# Changes to an antibody Fv against SdhE

The target is the FAD assembly factor SdhE from Alphaproteobacteria.

Target sequence, possibly a single domain: MDTRRRKLKFRAWRRGFREMDLLMGSFADQYLDTYDAAQLDQFEALLDLPDWEVFAWLVGQNEVPEDDRSMVLDQLIAFKYAAQAG

Starting Fv, with heavy (HC) and light (LC) chains each numbered sequentially: VH: QVQLQQSGPRLVRPSQTLSLTCAISGDSVDAKFSSNSWIRQSPSRGLEWLGRTYPSVPGLNDYAVSVKSRITVNPDTSRNQFTLQLNSVTPEDTALYYCARTGYDINDDGLWVKAYWGQGTLVTVSS VL: QSALTQPASVSGSPGQSITISCTGTSSDGEDLFGVNWYQQHPDKAPKVLLYESWKTSSGVSSRFSGSKSGNTASLTISGLQAEDQADYHCSSEADSGTSVFGGGTKLTVL

Co-folded model of the target and the binder:
């Protein structure tokens, strides 16, 4: 695991709100090792957004604007509730 | 108008299991992206978070290290409540116990975290 | 013992600003994260004032603000009022999903 993936996983687990830590951190642990550079850029862009904005998409309160859609965000939305320690 | 109503014994003998119940009205115990917690407070230890469950992720529980060998928090969706069981209690477990629920609301001003607390149950552990 | 250190008491006069600190263990070199602040009046359950990354409930006055630098978080109460007299608690995430509280601070309004 290279330095970029390690730093992104660290950031994903430290959102400062446990429910968001679980979603983003578990997603990162499962997927980041298989992502190419473009997918890592997409994931990093999600981490750079305000967490409340991303969370509102994940819970279905807001529709995702077309400009914010990405393959990684689609995977994150589909991932929800599948995170289990295992 | 979410409300949490606690119930359970006020006196428990050492070595027994402390069981408390938190009934939720105005929302579902298993609402998505919510968390349900137990916290206790004593003069000697202050506030102590004990455990948290996530209704959307069954089987995932976060427990405080100090009690993780003795604690269980379970939802009961049929009665819209969640419970605390603390095994092998000692007088040091004497405290005011609270249940709490964290939820979310989104309005014109953005996302708001809303926290709801039960009324508290003073539990004494003595013979 | 709590893993977060708060002063046992602070005091201020109406209209002043006061700051309550919350300091974690720095031996592992990690900054505090997931810091929350609670207000507790006598015989009442704690009330959340601030979450680190999120707006709190709509009933919390703008006179309460939080800041963080390294392993120390601070709650500032501006325009101190008599009803602000209460106990104040901080909490943070300690490790994978565990939370810890500070020992609490009694605020007296003179």
């Amino acid at each position: 695991m290279d330095t970029r993936r390690r730093k992104l996983k660290f950031r994903a687990w430290r959102r400062g709100f446990r429910e968001m830590d679980l979603l983003m951190g578990s997603f990162a642990d499962q997927y980041l090792d298989t992502y190419d550079a473009a997918q890592l850029d997409q994931f990093e862009a999600l981490l750079d957004l305000p967490d409340w904005e991303v969370f509102a998409w994940l819970v279905g309160q807001n529709e995702v604007p077309e400009d914010d859609r990405s393959m990684v965000l689609d995977q994150l939305i589909a991932f929800k509730y599948a995170a289990q320690a295992g | 108008q979410v409300q949490l109503q606690q119930s359970g014994p006020r006196l428990v003998r050492p070595s027994q299991t402390l069981s408390l119940t938190c009934a939720i009205s105005g929302d579902s115990v298993d609402a998505k992206f919510s968390s349900n917690s137990w916290i206790r407070q004593s003069p000697s230890r202050g506030l102590e978070w004990l455990g948290r469950t996530y209704p959307s992720v069954p089987g995932l529980n976060d427990y405080a290290v100090s009690v993780k060998s003795r604690i269980t928090v379970n939802p009961d969706t049929s009665r819209n409540q969640f419970t605390l069981q603390l095994n092998s209690v000692t007088p040091e477990d004497t405290a005011l116990y609270y249940c709490a629920r964290t939820g979310y609301d989104i309005n014109d001003d953005g996302l708001w975290v809303k926290a709801y607390w039960g009324q508290g149950t003073l539990v004494t552990v003595s013979s | 013992q709590s893993a977060l250190t708060q002063p046992a008491s602070v005091s201020g006069s109406p209209g002043q600003s006061i700051t309550i600190s919350c300091t974690g263990t720095s031996s592992d070199g990690e900054d505090l994260f997931g810091v929350n602040w609670y207000q507790q009046h006598p015989d009442k359950a704690p009330k959340v004032l601030l979450y680190e990354s999120w707006k709190t409930s709509s009933g919390v006055s703008s006179r309460f603000s939080g800041s963080k630098s390294g392993n120390t978080a601070s709650l500032t109460i501006s325009g101190l009022q008599a009803e602000d007299q209460a106990d104040y608690h901080c909490s943070s995430e300690a490790d994978s999903g565990t939370s810890v509280f500070g020992g609490g601070t009694k605020l007296t309004v003179l």

All structures and binding outcomes here are predictions, with no measured affinities behind them.

## Candidate 1

HC Lys32→Leu with LC Glu30→Arg gives a predicted loss against the starting design, which remains the parent. HC Lys32 has no stable contact with the target, whereas LC Glu30 forms a salt bridge with target Arg14. Arginine would turn that attraction into repulsion, a plausible cost, but the candidate cannot be placed reliably on the target.

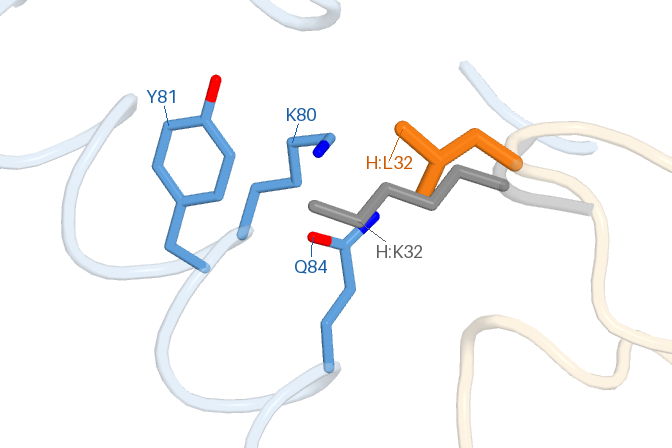
HC Lys32→Leu near target Lys80, Tyr81 and Gln84, with the old side chain gray, the new one orange and target residues blue. Dashes in these pictures mark polar contacts in a single prediction; the description keeps to bonds found in a majority of the models.

## Candidate 2

HC Ser56→Arg and LC Ser53→Thr are together computed to be strongly unfavorable. In the parent, HC Ser56 rests against target Tyr81 and LC Ser53 only grazes target Arg15. A long, charged arginine may fit poorly in the serine's place, though there is no dependable model of the complex to check this against.

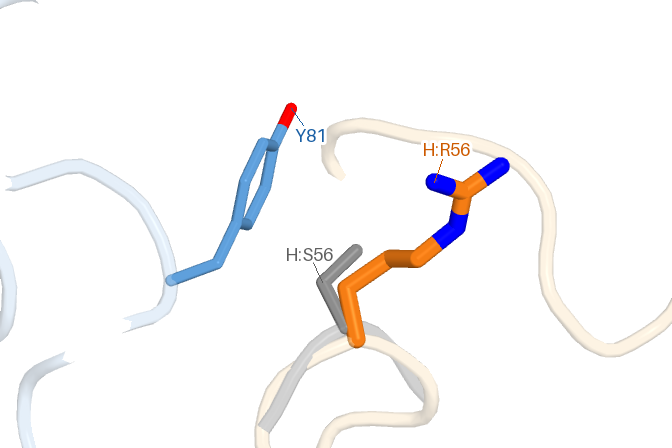
HC Ser56→Arg beside target Tyr81, overlaid on the parent's pose.

## Candidate 3

Combining HC Tyr54→Asn, HC Pro58→Met and LC Gly97→Arg brings a predicted loss. HC Tyr54, in CDR-H2, lies against target Arg18 and Leu22, LC Gly97 brushes Arg18, and HC Pro58 has no consistent partner. The new arrangement is uncertain. Losing the aromatic surface could hurt, as could adding positive charge near Arg18.

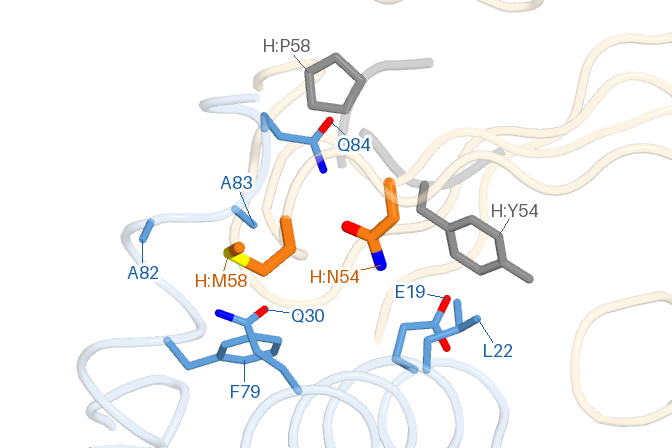
HC Tyr54→Asn and HC Pro58→Met, with target residues including Glu19, Leu22 and Ala83.

## Candidate 4

The set HC Phe33→Val, HC Ser56→Met and LC Trp54→His is computed to be unfavorable. The parent's HC Phe33 meets target Leu23, Phe55, Val59 and Tyr81, with HC Ser56 also on Tyr81. LC Trp54 covers target Phe17, Asp51, Trp52 and Phe55. Shrinking both aromatics probably uncovers this largely hydrophobic surface, although the candidate's own contacts are unresolved.

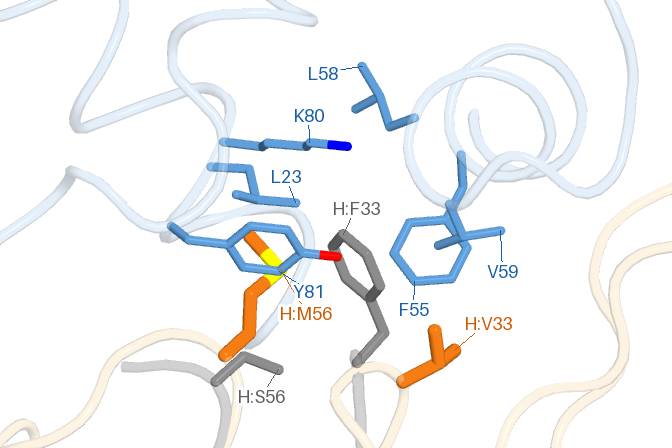
HC Phe33→Val and HC Ser56→Met on the parent's pose, near target Leu23, Phe55, Val59 and Tyr81.

## Candidate 5

HC Tyr104→Val, LC Glu93→Asp and LC Gly97→Trp add up to a predicted loss. HC Tyr104, in CDR-H3, sits against target Phe17 and Phe55, which valine would struggle to span. Aspartate keeps the negative charge that LC Glu93 holds near target Asp21, and tryptophan adds bulk where glycine skims target Arg18. No trustworthy pose emerges to distinguish these possible costs.

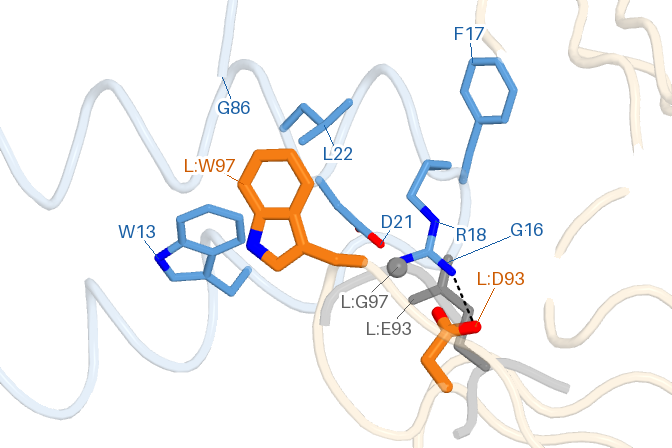
LC Gly97→Trp and LC Glu93→Asp, with target residues including Trp13, Arg18 and Asp21.

## Candidate 6

With HC Leu60→Met and LC Ser96→Glu, predicted binding is essentially unchanged, and the parent is kept. Methionine contacts target Leu22 as leucine does, suggesting that either hydrophobic side chain can serve. The glutamate, like the serine, only grazes target Arg18 and forms no salt bridge. The binder shifts, and HC Val113 loses contact with target Phe17.

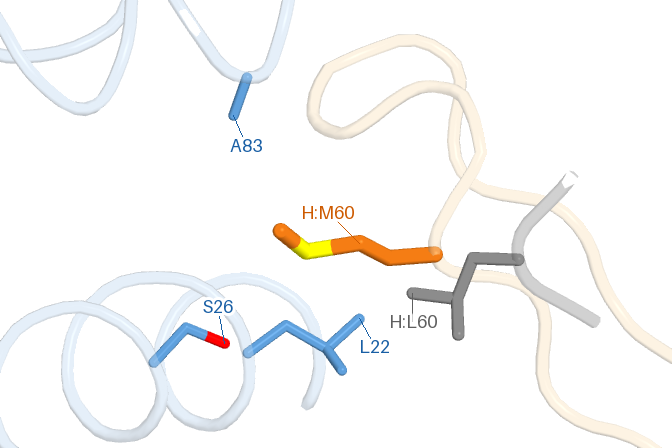
HC Leu60→Met near target Leu22, Ser26 and Ala83.

## Candidate 7

Pairing LC Glu30→Gly with LC Glu93→Asp is computed to be unfavorable. Glycine removes the carboxylate that bridges to target Arg14, while aspartate preserves the negative charge at a position near target Asp21. The pair may thus give up an attraction without relieving a repulsion, but its placement on the target is too uncertain to say.

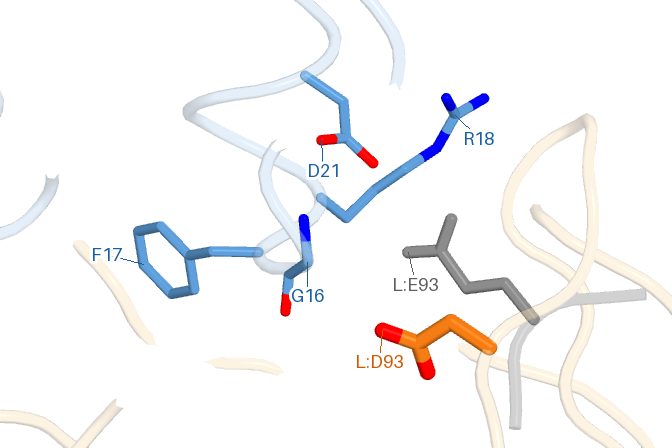
LC Glu93→Asp with target Gly16, Phe17, Arg18 and Asp21.

## Candidate 8

HC Val57→Phe with HC Ile106→Val yields a predicted gain, and both changes pass into the new parent. HC Val57 hardly reaches target Ala83, whereas phenylalanine extends from CDR-H2 onto the target's helical residues Glu19, Leu22 and Leu23. At HC position 106, the smaller valine keeps target Gln61 but gives up Ala56.

Elsewhere, LC Asp31 gains a backbone hydrogen bond to target Arg14, and LC Glu93 settles against target Arg18. Covering the leucines with a nonpolar ring is the likeliest benefit, although neither change is tested alone.

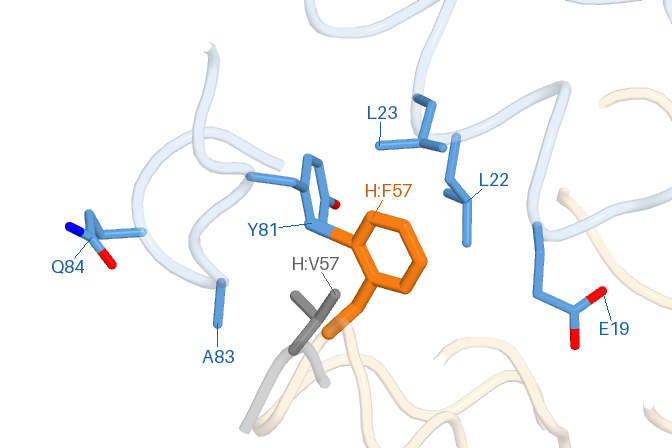
HC Val57→Phe among target Glu19, Leu22, Leu23, Tyr81, Ala83 and Gln84.

## Candidate 9

HC Tyr104→Phe plus LC Phe33→Arg is a predicted loss against the new parent. The HC ring moves from target Phe55 and Val59 to Glu19. LC Arg33 retains contact with target Arg14, and adds a hydrogen bond to the Arg15 backbone and a salt bridge with Asp21.

However, LC Asp31 loses its bond to Arg14, LC Trp54 leaves target Asp51, and LC Glu93 leaves target Arg18. The new polar contacts apparently do not offset the disruption.

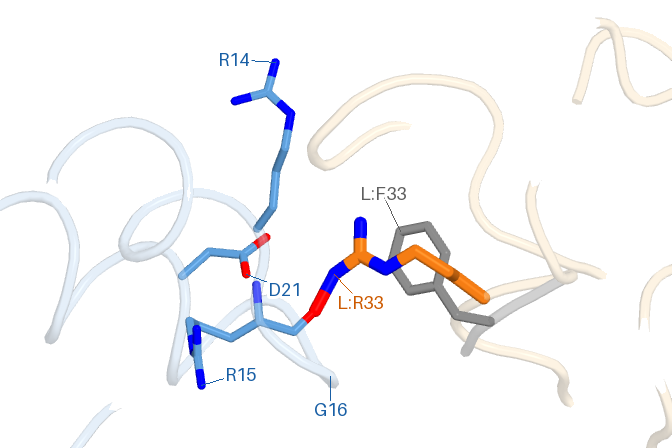
LC Phe33→Arg near target Arg14, Arg15, Gly16 and Asp21, with the parent overlaid on the candidate's pose.

## Candidate 10

Together, HC Phe57→Asn, HC Tyr104→Met and HC Leu111→Phe produce a large predicted loss. Asparagine puts a small polar group in place of the ring covering target Glu19, Leu22 and Leu23. The other changes reshape CDR-H3 where Tyr104 meets target Phe55 and Val59, and Leu111 meets target Phe55 and Ala56. Hydrophobic packing may suffer in both loops, though no reliable complex is available to show it.

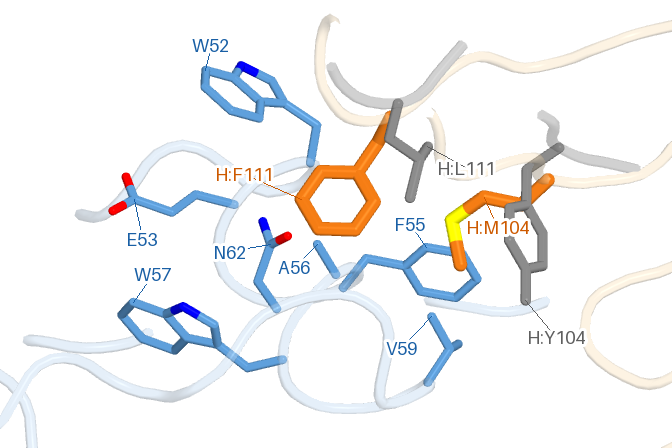
HC Leu111→Phe and HC Tyr104→Met on the parent's pose, near target Trp52, Phe55, Ala56 and Val59.

## Candidate 11

HC Ser34→Ala with HC Tyr104→Phe is computed to be unfavorable. Each change removes a hydroxyl. Position 34 just brushes target Glu19 either way, while the ring at 104 keeps target Phe55 and exchanges Val59 for Phe17. LC Glu93 comes away from target Arg18, and the parent's salt bridge from LC Asp95 to target Arg14 breaks. One or both hydroxyls may help set the binder's position.

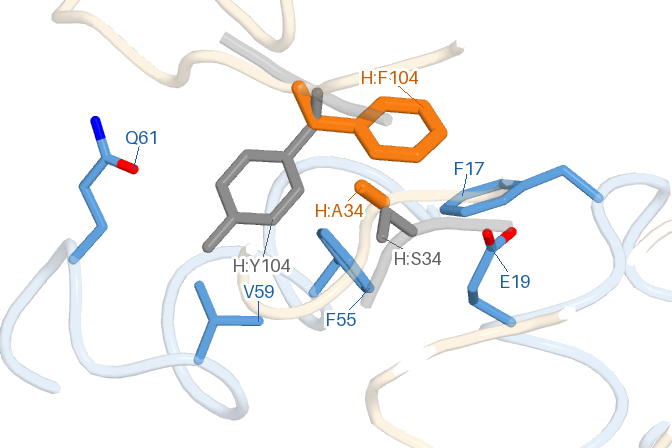
HC Tyr104→Phe and HC Ser34→Ala with target Phe17, Glu19, Phe55, Val59 and Gln61.

## Candidate 12

Introducing HC Phe33→Trp, HC Ser35→Lys and HC Val113→Leu leads to a predicted loss. Tryptophan keeps target Phe55 and Val59 and adds Leu23. Lysine replaces a backbone hydrogen bond to target Glu19 with packing and a salt bridge. Leucine, however, loses the valine's contact with target Phe17.

HC Tyr54 also parts from target Glu19, HC Tyr104 from target Val59, and LC Asp31 from target Arg14. All three new side chains are larger and may displace neighboring contacts.

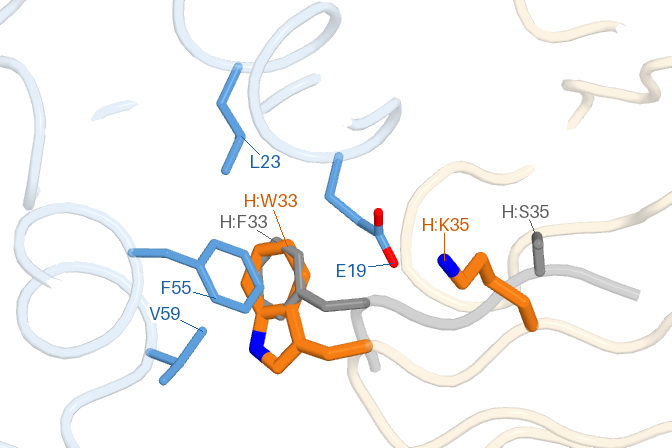
HC Phe33→Trp and HC Ser35→Lys beside target Glu19, Leu23, Phe55 and Val59.

## Candidate 13

HC Ser35→Asn, HC Pro55→Ala and HC Asp109→Lys give a large predicted gain, and all three are carried forward. In CDR-H1, Asn35 hydrogen-bonds to target Glu19, replacing the serine's backbone bond. HC Tyr104 leaves target Phe55 and Val59 to lie against Phe17 and hydrogen-bond to Glu19, which HC Phe33 now touches too.

Neutral donors plausibly satisfy the Glu19 carboxylate as the binder covers it. Positions 55 and 109 have no persistent target contact before or after, but could affect loop shape or overall charge, so asparagine cannot take sole credit.

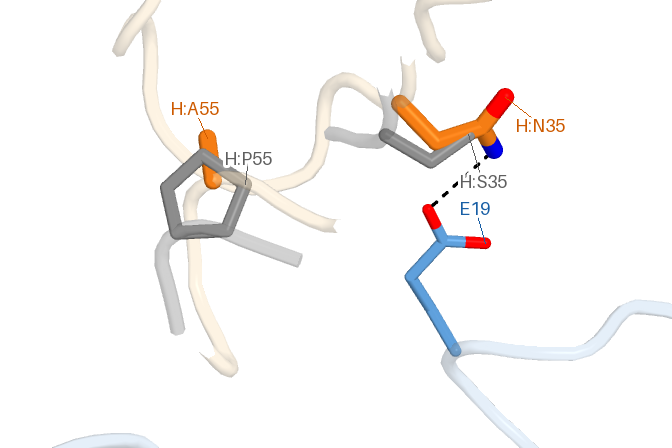
HC Ser35→Asn and HC Pro55→Ala with target Glu19.

## Candidate 14

On this parent, HC Phe33→Trp, LC Asp31→Tyr and LC Glu93→Arg are computed to be unfavorable. Tryptophan holds target Phe55 and Val59 but trades Glu19 for Leu23, and tyrosine forfeits the backbone hydrogen bond to target Arg14.

LC Arg93 turns the repulsion with target Asp21 into a salt bridge, bonds to the Arg15 backbone and contacts Phe17 and Arg18. It also brings its positive charge close to Arg18, which, along with the lost contacts, may outweigh these additions.

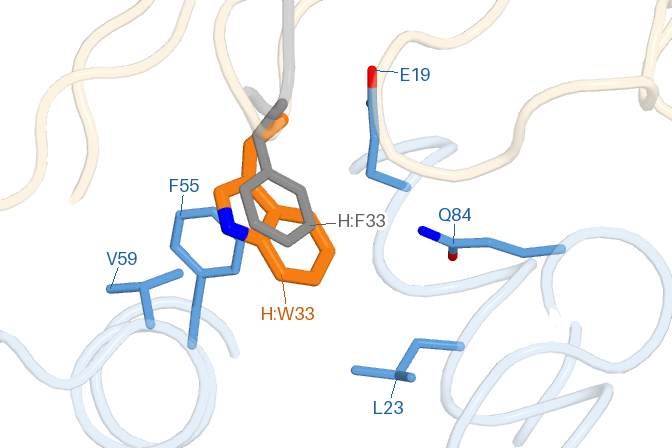
HC Phe33→Trp among target Glu19, Leu23, Phe55, Val59 and Gln84.

## Candidate 15

For HC Phe57→Tyr with LC Ser96→Arg, the predicted loss is large. The parent's phenylalanine touches target Glu19, Leu22, Leu23 and Tyr81. Tyrosine adds a hydrogen bond to the Glu19 backbone but loses Leu23 and Tyr81, suggesting that its hydroxyl draws the ring off the hydrophobic patch. LC position 96 still only skims target Arg18, now with a like charge, and neighboring LC Asp95 loses its salt bridge to target Arg14. Either change could be responsible.

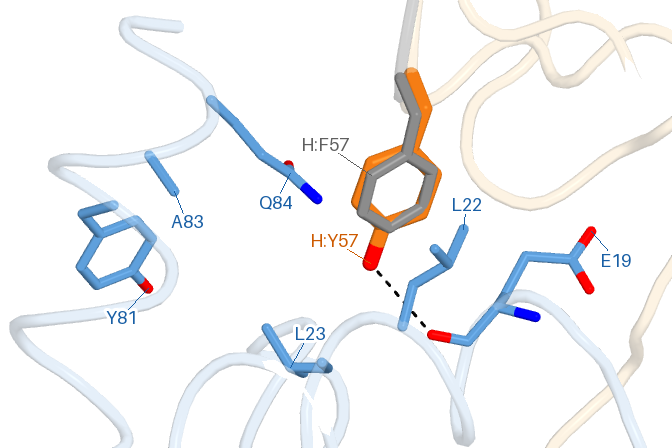
HC Phe57→Tyr with target Glu19, Leu22, Leu23, Tyr81, Ala83 and Gln84.

## Candidate 16

The combination of HC Leu111→Met, LC Phe33→Thr and LC Ser96→Trp is computed to be strongly unfavorable. Methionine preserves the contacts with target Phe17, Trp52 and Phe55, and HC Tyr104 regains Phe55. Threonine loses the ring's packing against target Arg14. Tryptophan, replacing a serine that grazes target Arg18, reaches Trp13 and Arg14.

Meanwhile, LC Asp31 and LC Asp95 both lose their polar links to Arg14. Disruption around this arginine seems the likeliest cost.

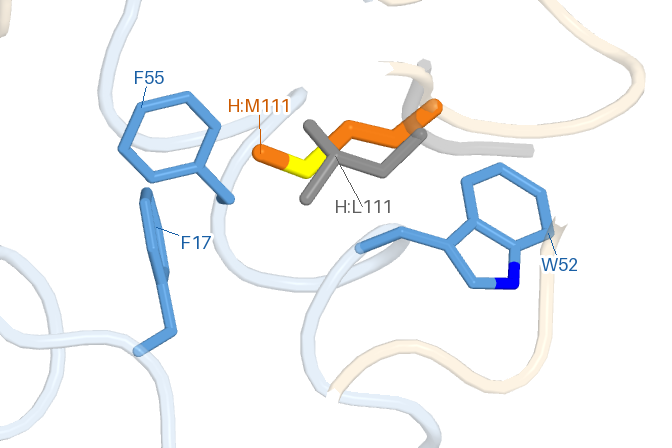
HC Leu111→Met against target Phe17, Trp52 and Phe55.

## The final design

Candidate 13 is the best overall, carrying HC Ser35→Asn, Pro55→Ala, Val57→Phe, Ile106→Val and Asp109→Lys with an unchanged LC. It shows a large predicted gain over the start, and its interface is modeled with moderate confidence.

Final sequence: VH: QVQLQQSGPRLVRPSQTLSLTCAISGDSVDAKFSNNSWIRQSPSRGLEWLGRTYASFPGLNDYAVSVKSRITVNPDTSRNQFTLQLNSVTPEDTALYYCARTGYDVNDKGLWVKAYWGQGTLVTVSS VL: QSALTQPASVSGSPGQSITISCTGTSSDGEDLFGVNWYQQHPDKAPKVLLYESWKTSSGVSSRFSGSKSGNTASLTISGLQAEDQADYHCSSEADSGTSVFGGGTKLTVL

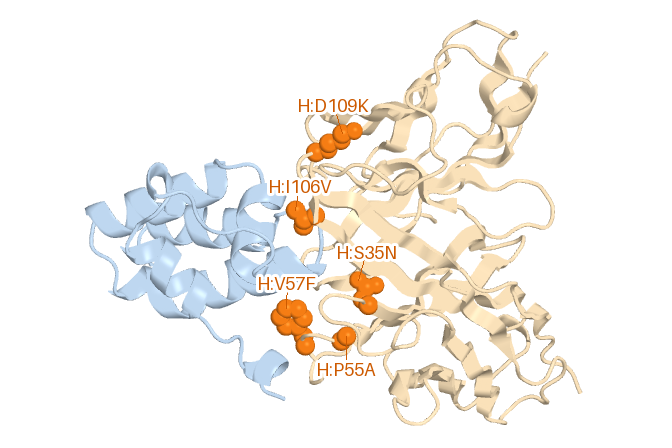
The whole final complex, with the target pale blue, the binder pale orange and side chains that differ from the start as orange spheres.

## What SdhE wants from a binder

The predictions favor hydrophobic cover for the target's helices. Phenylalanine at HC 57 suits target Leu22, Leu23 and Tyr81, and phenylalanine at HC 33 suits target Phe55 and Val59. HC Leu111 and LC Trp54 cover target Phe17 and Trp52, while HC 60 appears to accept leucine or methionine.

The favored design also gives exposed charges suitable partners. Target Glu19 takes neutral hydrogen bond donors, HC Asn35 and HC Tyr104. Target Arg18 takes a ring and an acid, HC Tyr54 and HC Asp62, and target Arg14 similarly takes LC Phe33 and LC Asp95, plus a backbone hydrogen bond with LC Asp31.

The predictions disfavor candidates with a polar group at HC 57, a replacement for HC Tyr104, smaller residues in place of interface aromatics, or tryptophan at HC 33. New salt bridges bring no predicted gain in candidates that also shed contacts with target Arg14. Because every candidate combines changes, these preferences at single positions remain inferences.